# Recognition of the antitoxin HicB by a helical minibinder

A tryptophan sits in a loop of the antitoxin HicB from Propionibacteriales, offering its broad indole ring to a partner. Beyond it, the binding site runs across polar strands to a helix of mixed acidic and hydrophobic residues. A 75-residue minibinder covers this surface with its first and third helices. Every structure and binding effect described here is a computational prediction, not a measurement.

Target sequence: MSKTMTVKAIRWRGGWELHIDDHHCTQSKTLDQAERQIRDYLYLDDPDTNYDDWTITVIPQIDSYAEAVDARRRTTEAAAAQKEAAAASRAAVRHLRAEGLTMAECATVLGVTRGRVAQLAHG

Starting binder: GKLVKVPERQLRMFEQQVKWSRDNPELYKQLSEVYDKAKAQEFPSEDAAEEQAAKVYEEFNKLRGKQIEKLRAAQ

In silico complex, binder last:
Amino acid sequence: MSKTMTVKAIRWRGGWELHIDDHHCTQSKTLDQAERQIRDYLYLDDPDTNYDDWTITVIPQIDSYAEAVDARRRTTEAAAAQKEAAAASRAAVRHLRAEGLTMAECATVLGVTRGRVAQLAHG
Amino acid sequence: GKLVKVPERQLRMFEQQVKWSRDNPELYKQLSEVYDKAKAQEFPSEDAAEEQAAKVYEEFNKLRGKQIEKLRAAQ
């Protein structure tokens, strides 16, 4: 069974306090080191468990966290939407060409450059 | 002027980490010695005290890392 855990990271002048629960804490100098530090802490407490298989989610207690997570989500969704639109455009170019339209005419119909149509035709 | 000590919040975190190392006697002794020294120290400023707290965390991490190496080598 895979395990998950959420750890609160509290910023202070010297780095990040990493609160695993009310009784267990550790620390890291930078946030990007936090997950490794938590795995090390847990391994020392129970070396028979393979914590490399755990999903450890570090949640920094900072005012901008929700905004950052939303920006990340929006970026991921935009990338997926771009991928889907590109696939639809490639199919459209194939079908327009099959009907006899030139590459330039495909560009006009799709509202893109001729160079973009060439990319779509080859992908 | 005024002398200050490591903030109580950071001392509590050190103490929790020492307490939870007690099943590893060598690590417990090492962390206890670092903690006791830091708790006794006084500093000319809050900046200096907080800098020392950060060094204690680094030392704790180093000592734990060495203990992890020992455990893995024994496997």
């Amino acid at each position: 069974m895979s395990k998950t855990m959420t750890v609160k990271a509290i910023r202070w002048r010297g780095g990040w306090e990493l609160h695993i629960d009310d009784h267990h804490c550790t620390q890291s100098k930078t946030l990007d080191q936090a997950e490794r530090q938590i795995r090390d802490y847990l391994y020392l407490d129970d070396p028979d468990t393979n914590y490399d298989d755990w999903t450890i989610t570090v949640i920094p207690q900072i005012d901008s966290y929700a905004e950052a997570v939303d920006a990340r989500r929006r970026t991921t969704e935009a990338a997926a939407a771009q991928k889907e639109a590109a696939a639809a455009s490639r199919a459209a170019v194939r079908h327009l060409r099959a009907e006899g339209l030139t590459m330039a005419e495909c560009a006009t119909v799709l509202g893109v450059t001729r160079g973009r149509v060439a990319q779509l035709a080859h992908g | 002027g005024k002398l200050v000590k490591v903030p109580e919040r950071q001392l509590r975190m050190f103490e929790q980490q020492v307490k939870w190392s007690r099943d590893n006697p060598e690590l417990y002794k090492q962390l206890s010695e670092v903690y006791d020294k830091a708790k006794a120290q006084e500093f000319p400023s809050e900046d200096a005290a907080e800098e020392q707290a950060a060094k204690v965390y680094e030392e704790f991490n180093k000592l734990r890392g060495k203990q992890i190496e020992k455990l893995r080598a024994a496997q």

All mutations are in the binder. Each mutant is built on and compared with the incumbent, the best design so far, and its mutations are carried forward only if it ranks higher.

## 1. Positions 10 and 58

The first mutant changes glutamine 10 to methionine and glutamate 58 to leucine. Gln10 lies against the target's Trp12 and hydrogen-bonds to its Glu17, while Glu58 forms a salt bridge with its Lys29.

The modelled interaction gets weaker. Met10 keeps the ring contact without the hydrogen bond, and Leu58 finds no steady partner. The lost charge pair is a plausible cause, though the mutations are not tested separately.

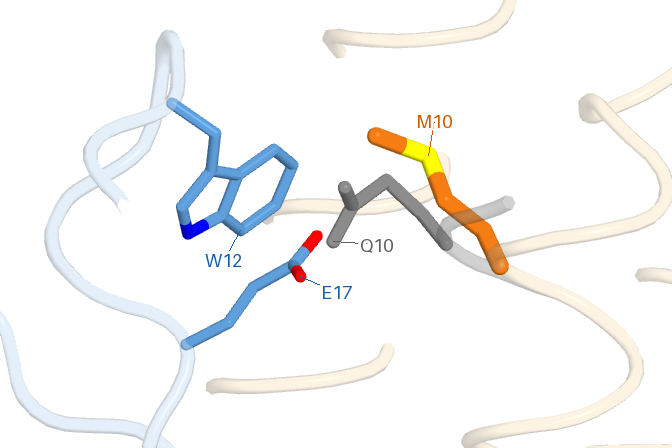
Glutamine 10 to methionine, with the old side chain gray, the new one orange and target Trp12 and Glu17 blue. Here and below, any dashes link polar atoms that lie close in one sampled model; the description keeps to bonds found in a majority of the models.

## 2. Positions 10, 58 and 68

Glutamine 10 to phenylalanine and glutamate 58 to isoleucine accompany isoleucine 68 to serine. Ile68 rests on Asp40, Tyr43 and Leu44 of the target helix.

This mutant is predicted to bind far worse and cannot be placed reliably on the target. Removing a hydrophobic contact along with polar ones may leave too little to hold it.

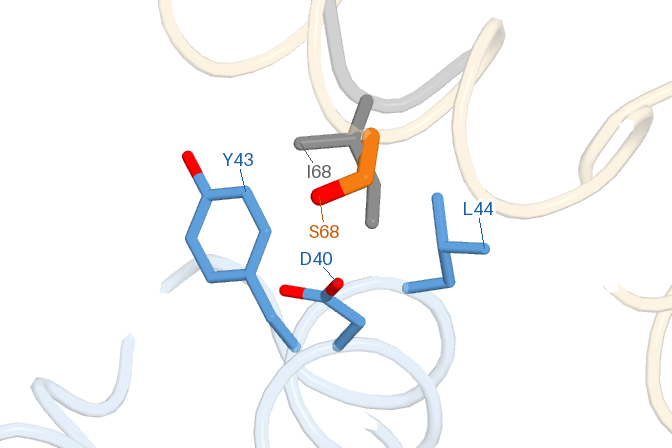
Isoleucine 68 to serine, with target Asp40, Tyr43 and Leu44.

## 3. Positions 15 and 20

Glutamate 15 to lysine is paired with tryptophan 20 to histidine. Glu15 has no steady partner, whereas Trp20 touches target His23 and His24 and hydrogen-bonds to the former's backbone.

The rank hardly moves. Lys15 stays unengaged, and His20 shifts to target Tyr41 and Asp45, hydrogen-bonding to the aspartate. One set of contacts seems to substitute for the other.

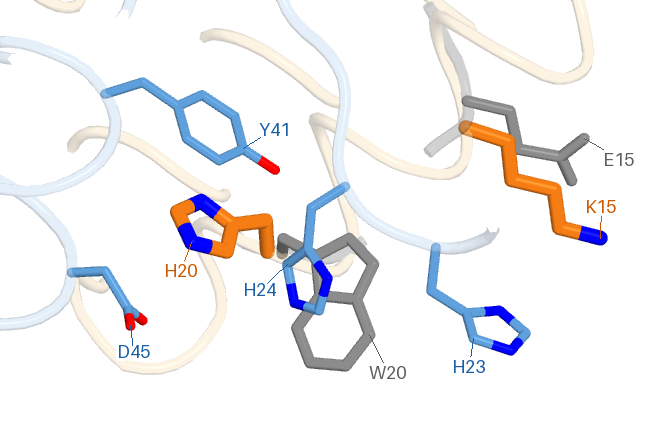
Tryptophan 20 to histidine and glutamate 15 to lysine, with target His23, His24, Tyr41 and Asp45.

## 4. Positions 9 and 71

Here the mutations are arginine 9 to serine and leucine 71 to valine. Arg9 forms a salt bridge with target Glu17, and Leu71 leans on target Tyr43.

The mutant ranks lower. Ser9 makes no lasting contact, while Val71 keeps the tyrosine and adds target Pro47. The missing salt bridge may be responsible, although the shorter, branched valine could also fit less well.

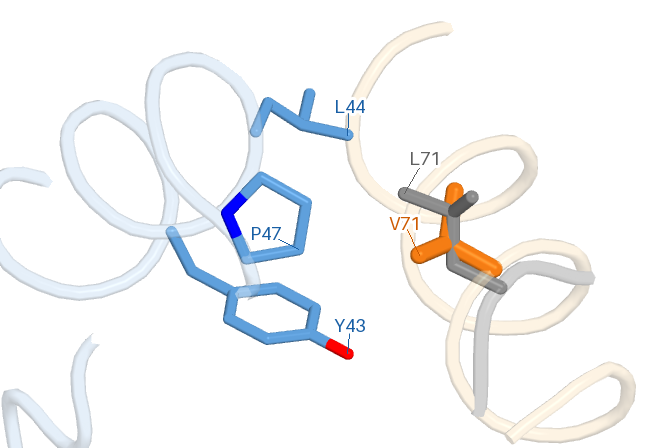
Leucine 71 to valine, with target Tyr43, Leu44 and Pro47.

## 5. Positions 9, 50 and 54

This mutant combines arginine 9 to asparagine, glutamate 50 to tryptophan and alanine 54 to tyrosine. Arg9 and Glu50 pair with target Glu17 and Arg13 respectively, and Ala54 grazes target Trp12 and Gly14.

Predicted binding is about the same. Asn9 hydrogen-bonds to the glutamate, and both new rings settle on the target's tryptophan loop. Added packing may offset the lost salt bridges.

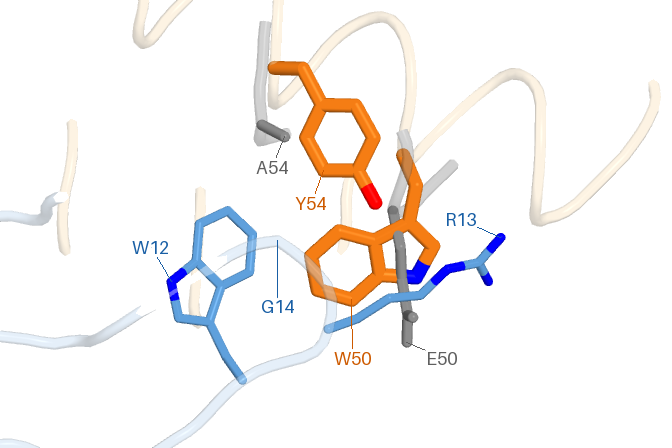
Glutamate 50 to tryptophan and alanine 54 to tyrosine, with target Trp12, Arg13 and Gly14.

## 6. Positions 20, 23 and 58

Tryptophan 20 to histidine returns, with aspartate 23 to lysine and glutamate 58 to aspartate. Trp20 touches target His23 and His24, the loop residue Asp23 lacks a steady partner, and Glu58 pairs with target Lys29.

The modelled interaction gets stronger, and this mutant becomes the incumbent. His20 meets target Tyr41 and Asp45, Lys23 forms a salt bridge and a backbone hydrogen bond with that aspartate, and Asp58 preserves its predecessor's charge pair. Since His20 brings no evident gain in mutant 3, the new positive charge is the likeliest contributor.

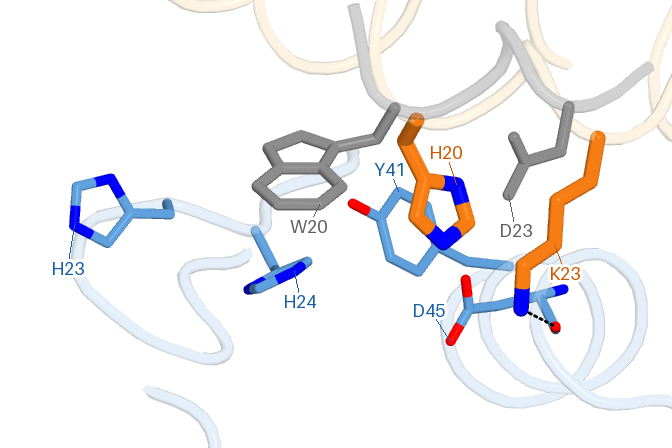
Tryptophan 20 to histidine and aspartate 23 to lysine, with target His23, His24, Tyr41 and Asp45.

## 7. Positions 57 and 68

The third helix receives tyrosine 57 to alanine and isoleucine 68 to methionine. Tyr57 touches target Trp12 and Gln27, its backbone hydrogen-bonding to the latter. Ile68 covers target Asp40, Tyr43 and Leu44.

The pair ranks higher and is carried forward. Both new side chains keep the same packing partners. Binder His20 now reaches target His23 and His24, although binder Glu50 loses its salt bridge. Removing a bulky ring may let the helices seat differently, but neither mutation is isolated.

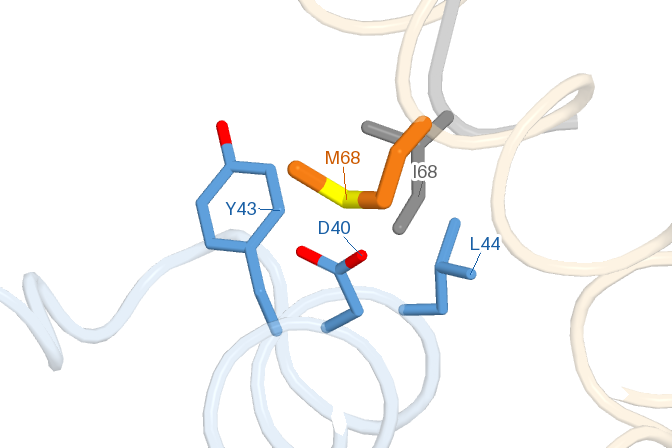
Isoleucine 68 to methionine, with target Asp40, Tyr43 and Leu44.

## 8. Positions 29, 40 and 64

Lysine 29 to glutamate and alanine 40 to lysine alter second-helix residues without steady target contacts. With them comes arginine 64 to isoleucine, replacing a side chain that hydrogen-bonds to the target's Thr26 and lies along its Asp40, Tyr41 and Leu44.

Little changes in predicted binding. Positions 29 and 40 remain unengaged, and Ile64 retains only the leucine, suggesting that the arginine's other contacts bring little net benefit.

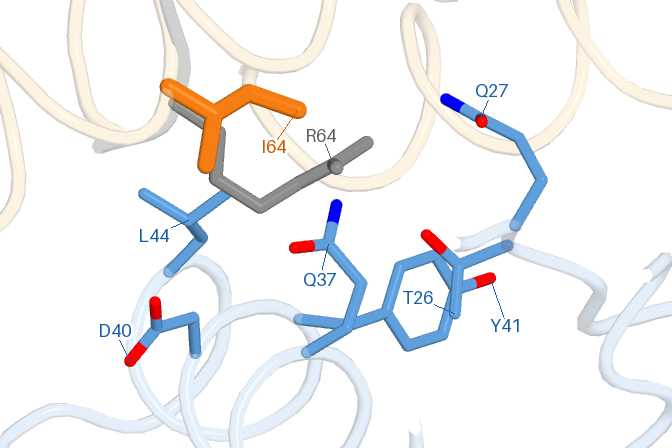
Arginine 64 to isoleucine, with target Thr26, Asp40, Tyr41 and Leu44.

## 9. Positions 13 and 68

Methionine 13 to phenylalanine is joined by a reversion, methionine 68 to isoleucine. Met13 lies across target Glu17, His19 and Cys25, and Met68 sits on the target helix.

The mutant ranks level with the incumbent. Phe13 adds target Gln27, and Ile68 keeps the methionine's partners. The tolerated reversion hints that Ala57 matters more than Met68 in mutant 7.

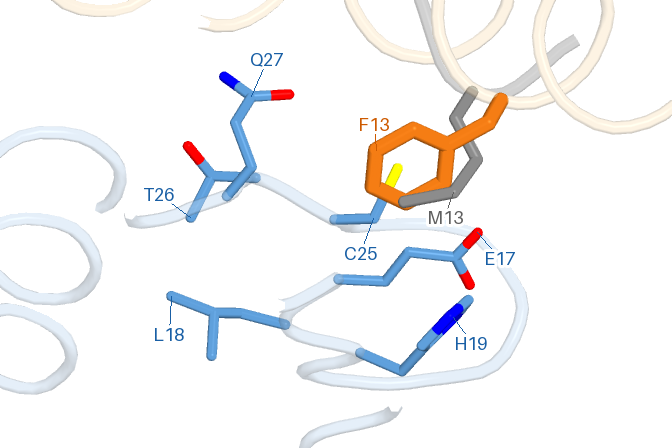
Methionine 13 to phenylalanine, with target Glu17, His19, Cys25 and Gln27.

## 10. Positions 16 and 51

Next come glutamine 16 to asparagine and glutamate 51 to valine. Gln16 hydrogen-bonds to the target backbone at Asp22 and His23 and touches its Cys25. Glu51 only brushes target Arg13.

The modelled interaction holds steady. Asn16 bonds to target Tyr41 and the target backbone at His23 and Cys25, while Val51 remains marginal. The rearranged hydrogen bonds appear to be an even exchange.

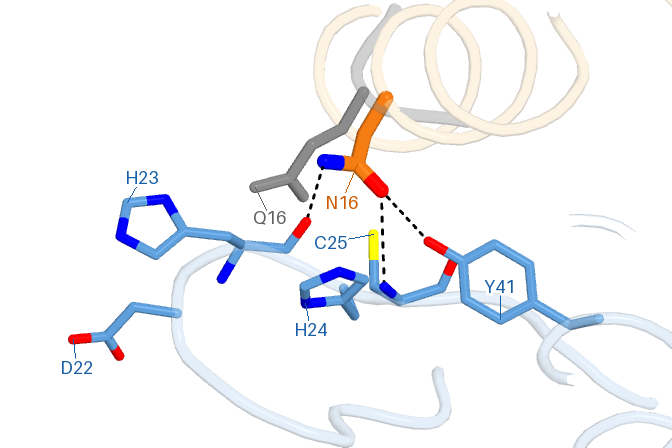
Glutamine 16 to asparagine, with target Asp22, His23, Cys25 and Tyr41.

## 11. Positions 10 and 24

Glutamine 10 to leucine is tried with asparagine 24 to tyrosine. Gln10 engages target Trp12 and Glu17, whereas Asn24 scarcely reaches target Leu44.

The result is predicted to bind about equally well. Leu10 keeps only the tryptophan, and Tyr24 rests on target Leu44 and bonds to its backbone. Either the glutamine's hydrogen bond is worth little or the tyrosine compensates.

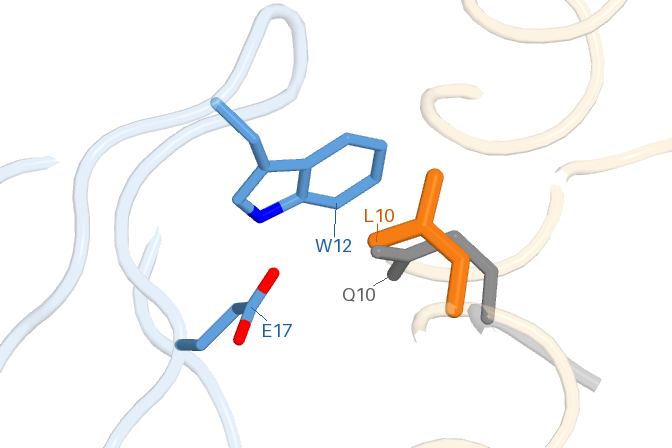
Glutamine 10 to leucine, with target Trp12 and Glu17.

## 12. Positions 51 and 64

This mutant carries glutamate 51 to lysine and arginine 64 to methionine. Glu51 skims target Arg13, and Arg64 links target Thr26 with the target helix.

Its rank is essentially unchanged. Lys51 touches the target arginine despite their like charges, and Met64 contacts target Tyr41 and Leu44. A nonpolar chain again seems adequate at position 64, though opposing effects could be cancelling.

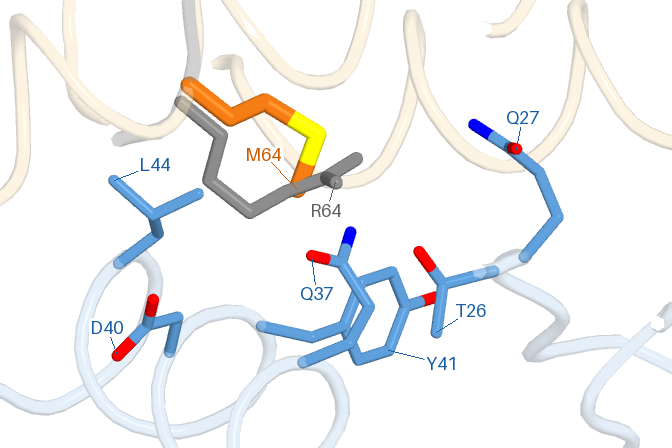
Arginine 64 to methionine, with target Thr26, Tyr41 and Leu44.

## 13. Positions 54 and 64

Alanine 54 to methionine enlarges a residue at the edge of the target's tryptophan loop, and arginine 64 to aspartate reverses the charge lying against the target helix.

Predicted binding stays much as it is. Met54 reaches target Arg13, and Asp64 trades the arginine's contacts for a hydrogen bond to target Gln37. The contacts do not readily explain why an acid is tolerated near this acidic helix.

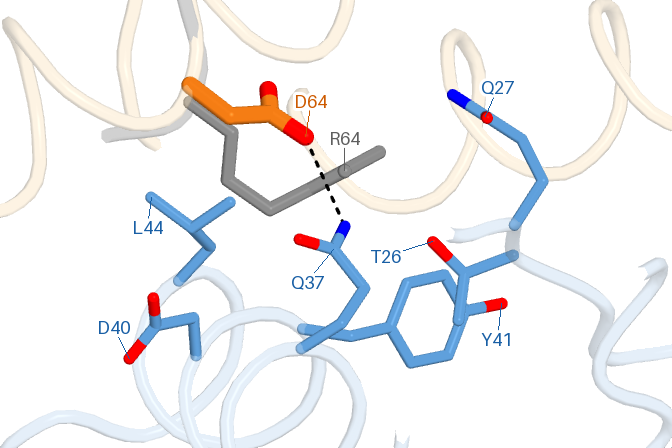
Arginine 64 to aspartate, with target Gln37, Asp40 and Leu44.

## 14. Positions 27 and 72

Two side chains shrink: leucine 27 to alanine and arginine 72 to valine. The originals make only glancing contact, with target Leu44 and Asp52 respectively.

The mutant ranks alongside the incumbent. Ala27 sits against the target leucine, Val72 has no regular partner, and binder His20 shifts toward target Tyr41. Neither long side chain appears essential.

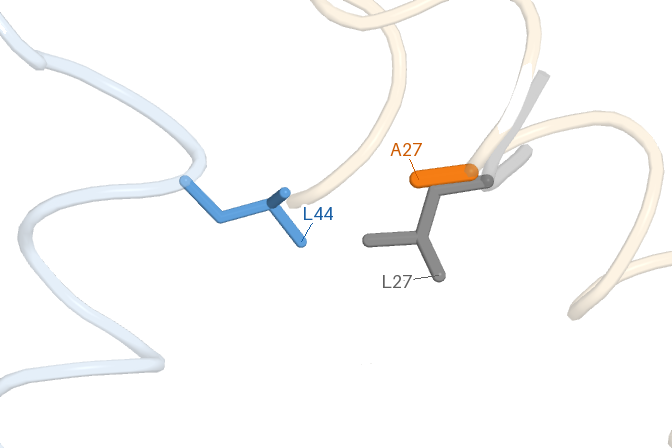
Leucine 27 to alanine, with target Leu44.

## 15. Positions 27, 53 and 71

Leucine 27 to arginine, alanine 53 to glutamine and leucine 71 to methionine arrive together. Leu27 grazes target Leu44, Ala53 lies on target Trp12, and Leu71 on target Tyr43.

The combination is predicted to bind worse. Each position keeps its partner, and Met71 adds target Leu44 and Pro47, but binder Asp58 and Asn61 lose packing against target Lys29 and Gln37. The longer side chains may displace the third helix, with no single culprit identifiable.

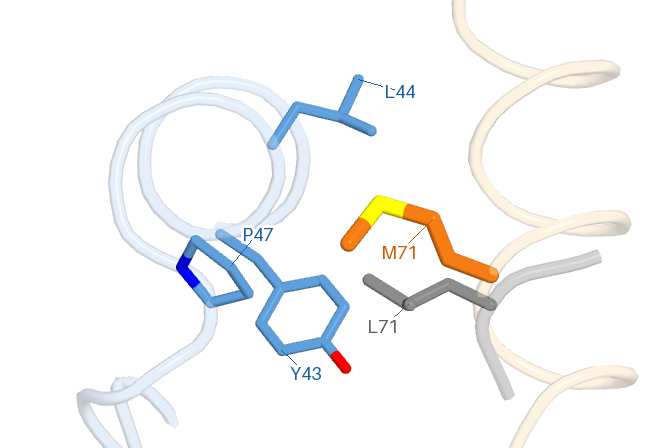
Leucine 71 to methionine, with target Tyr43, Leu44 and Pro47.

## 16. Positions 64 and 68

Arginine 64 to methionine is now coupled with methionine 68 to valine. Both old residues touch target Asp40 and Leu44, and the arginine also bonds to target Thr26.

This mutant ranks higher and replaces the incumbent. Met64 touches only target Leu44, while Val68 keeps its predecessor's partners. Binder Gln17 takes over the hydrogen bond to target Thr26, and binder His20 bonds to target Tyr41. Because Met64 gives no evident gain in mutant 12, the compact valine, alone or with Met64, may allow a closer fit.

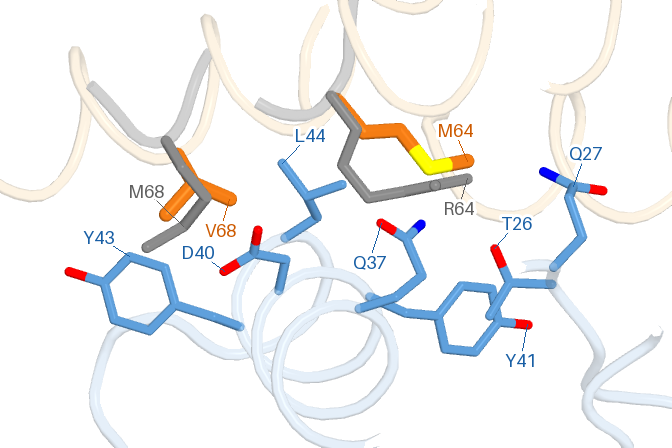
Arginine 64 to methionine and methionine 68 to valine, with target Asp40, Tyr41, Tyr43 and Leu44.

## 17. Positions 10 and 16

The first helix takes glutamine 10 to arginine and glutamine 16 to isoleucine. Gln10 still meets target Trp12 and Glu17, and Gln16 now simply rests on target His23 and Cys25.

The modelled interaction is about as strong as before. Arg10 turns the hydrogen bond with the glutamate into a salt bridge, and Ile16 keeps the same neighbours. The cost of taking charges out of water may cancel the added attraction.

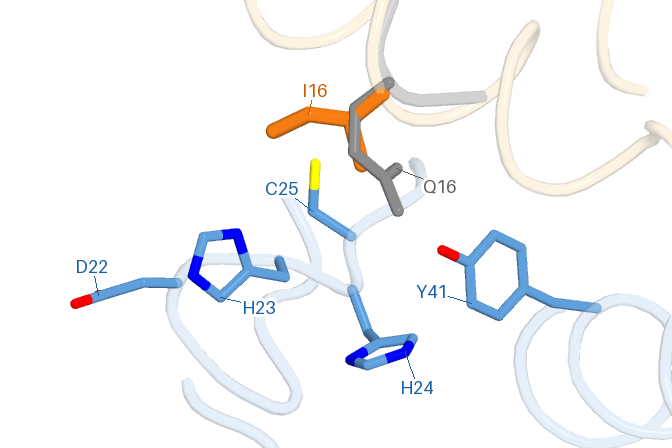
Glutamine 16 to isoleucine, with target His23 and Cys25.

## 18. Positions 16 and 20

Glutamine 16 to isoleucine recurs with histidine 20 to phenylalanine. Gln16 touches target His23 and Cys25, while His20 contacts target Tyr41 and Asp45 and hydrogen-bonds to the tyrosine.

No real difference in rank emerges. Ile16 retains its contacts, and Phe20 lies against target His24, Tyr41 and Asp45 without hydrogen bonds. Ring packing may be sufficient here.

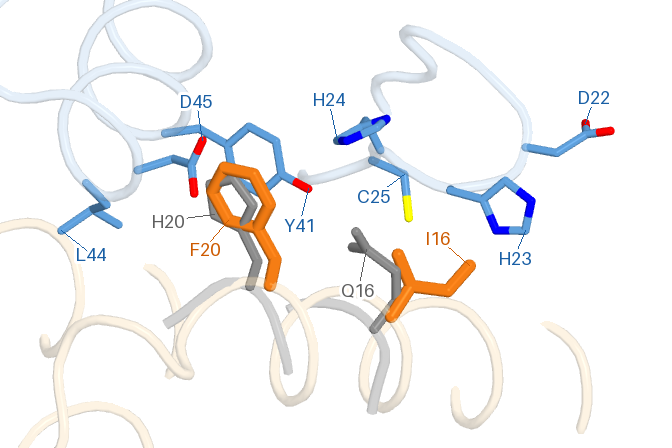
Histidine 20 to phenylalanine and glutamine 16 to isoleucine, with target His24, Cys25, Tyr41 and Asp45.

## The resulting interface

Mutant 16 is the best overall and ranks far higher than the start, with a confidently predicted interface. It differs from the start in carrying His20, Lys23, Ala57, Asp58, Met64 and Val68.

Final binder: GKLVKVPERQLRMFEQQVKHSRKNPELYKQLSEVYDKAKAQEFPSEDAAEEQAAKVADEFNKLMGKQVEKLRAAQ

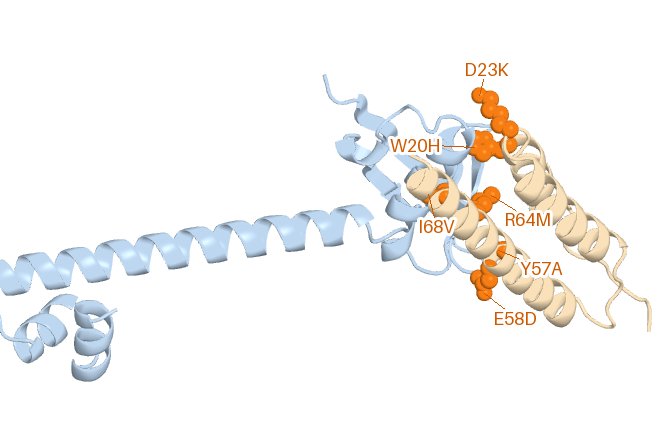
The final complex, with the target pale blue, the binder pale orange and side chains that differ from the start as orange spheres.

The predictions favor modest hydrophobic side chains against the target's Tyr43 and Leu44: valine at binder position 68, leucine at 71 and methionine at the more tolerant 64. Alanines at 53 and 57 suit target Trp12. On the strands around target Cys25, position 13 accepts methionine or phenylalanine. Binder Gln17 and Asn61 hydrogen-bond around target Gln27, though neither is varied.

Complementary charges are favored around these contacts: lysine at 23 for target Asp45, an acid at 58 for target Lys29, and arginine or another hydrogen-bond donor at 9 that can reach target Glu17. Position 20 accepts several aromatic rings, and 16 either polar or nonpolar residues.

Since the mutations come in groups, the cautions are inferences. The predictions disfavor combinations that put a nonpolar residue at 58 or serine at 9 or 68, enlarge position 53, or replace the leucine at 71.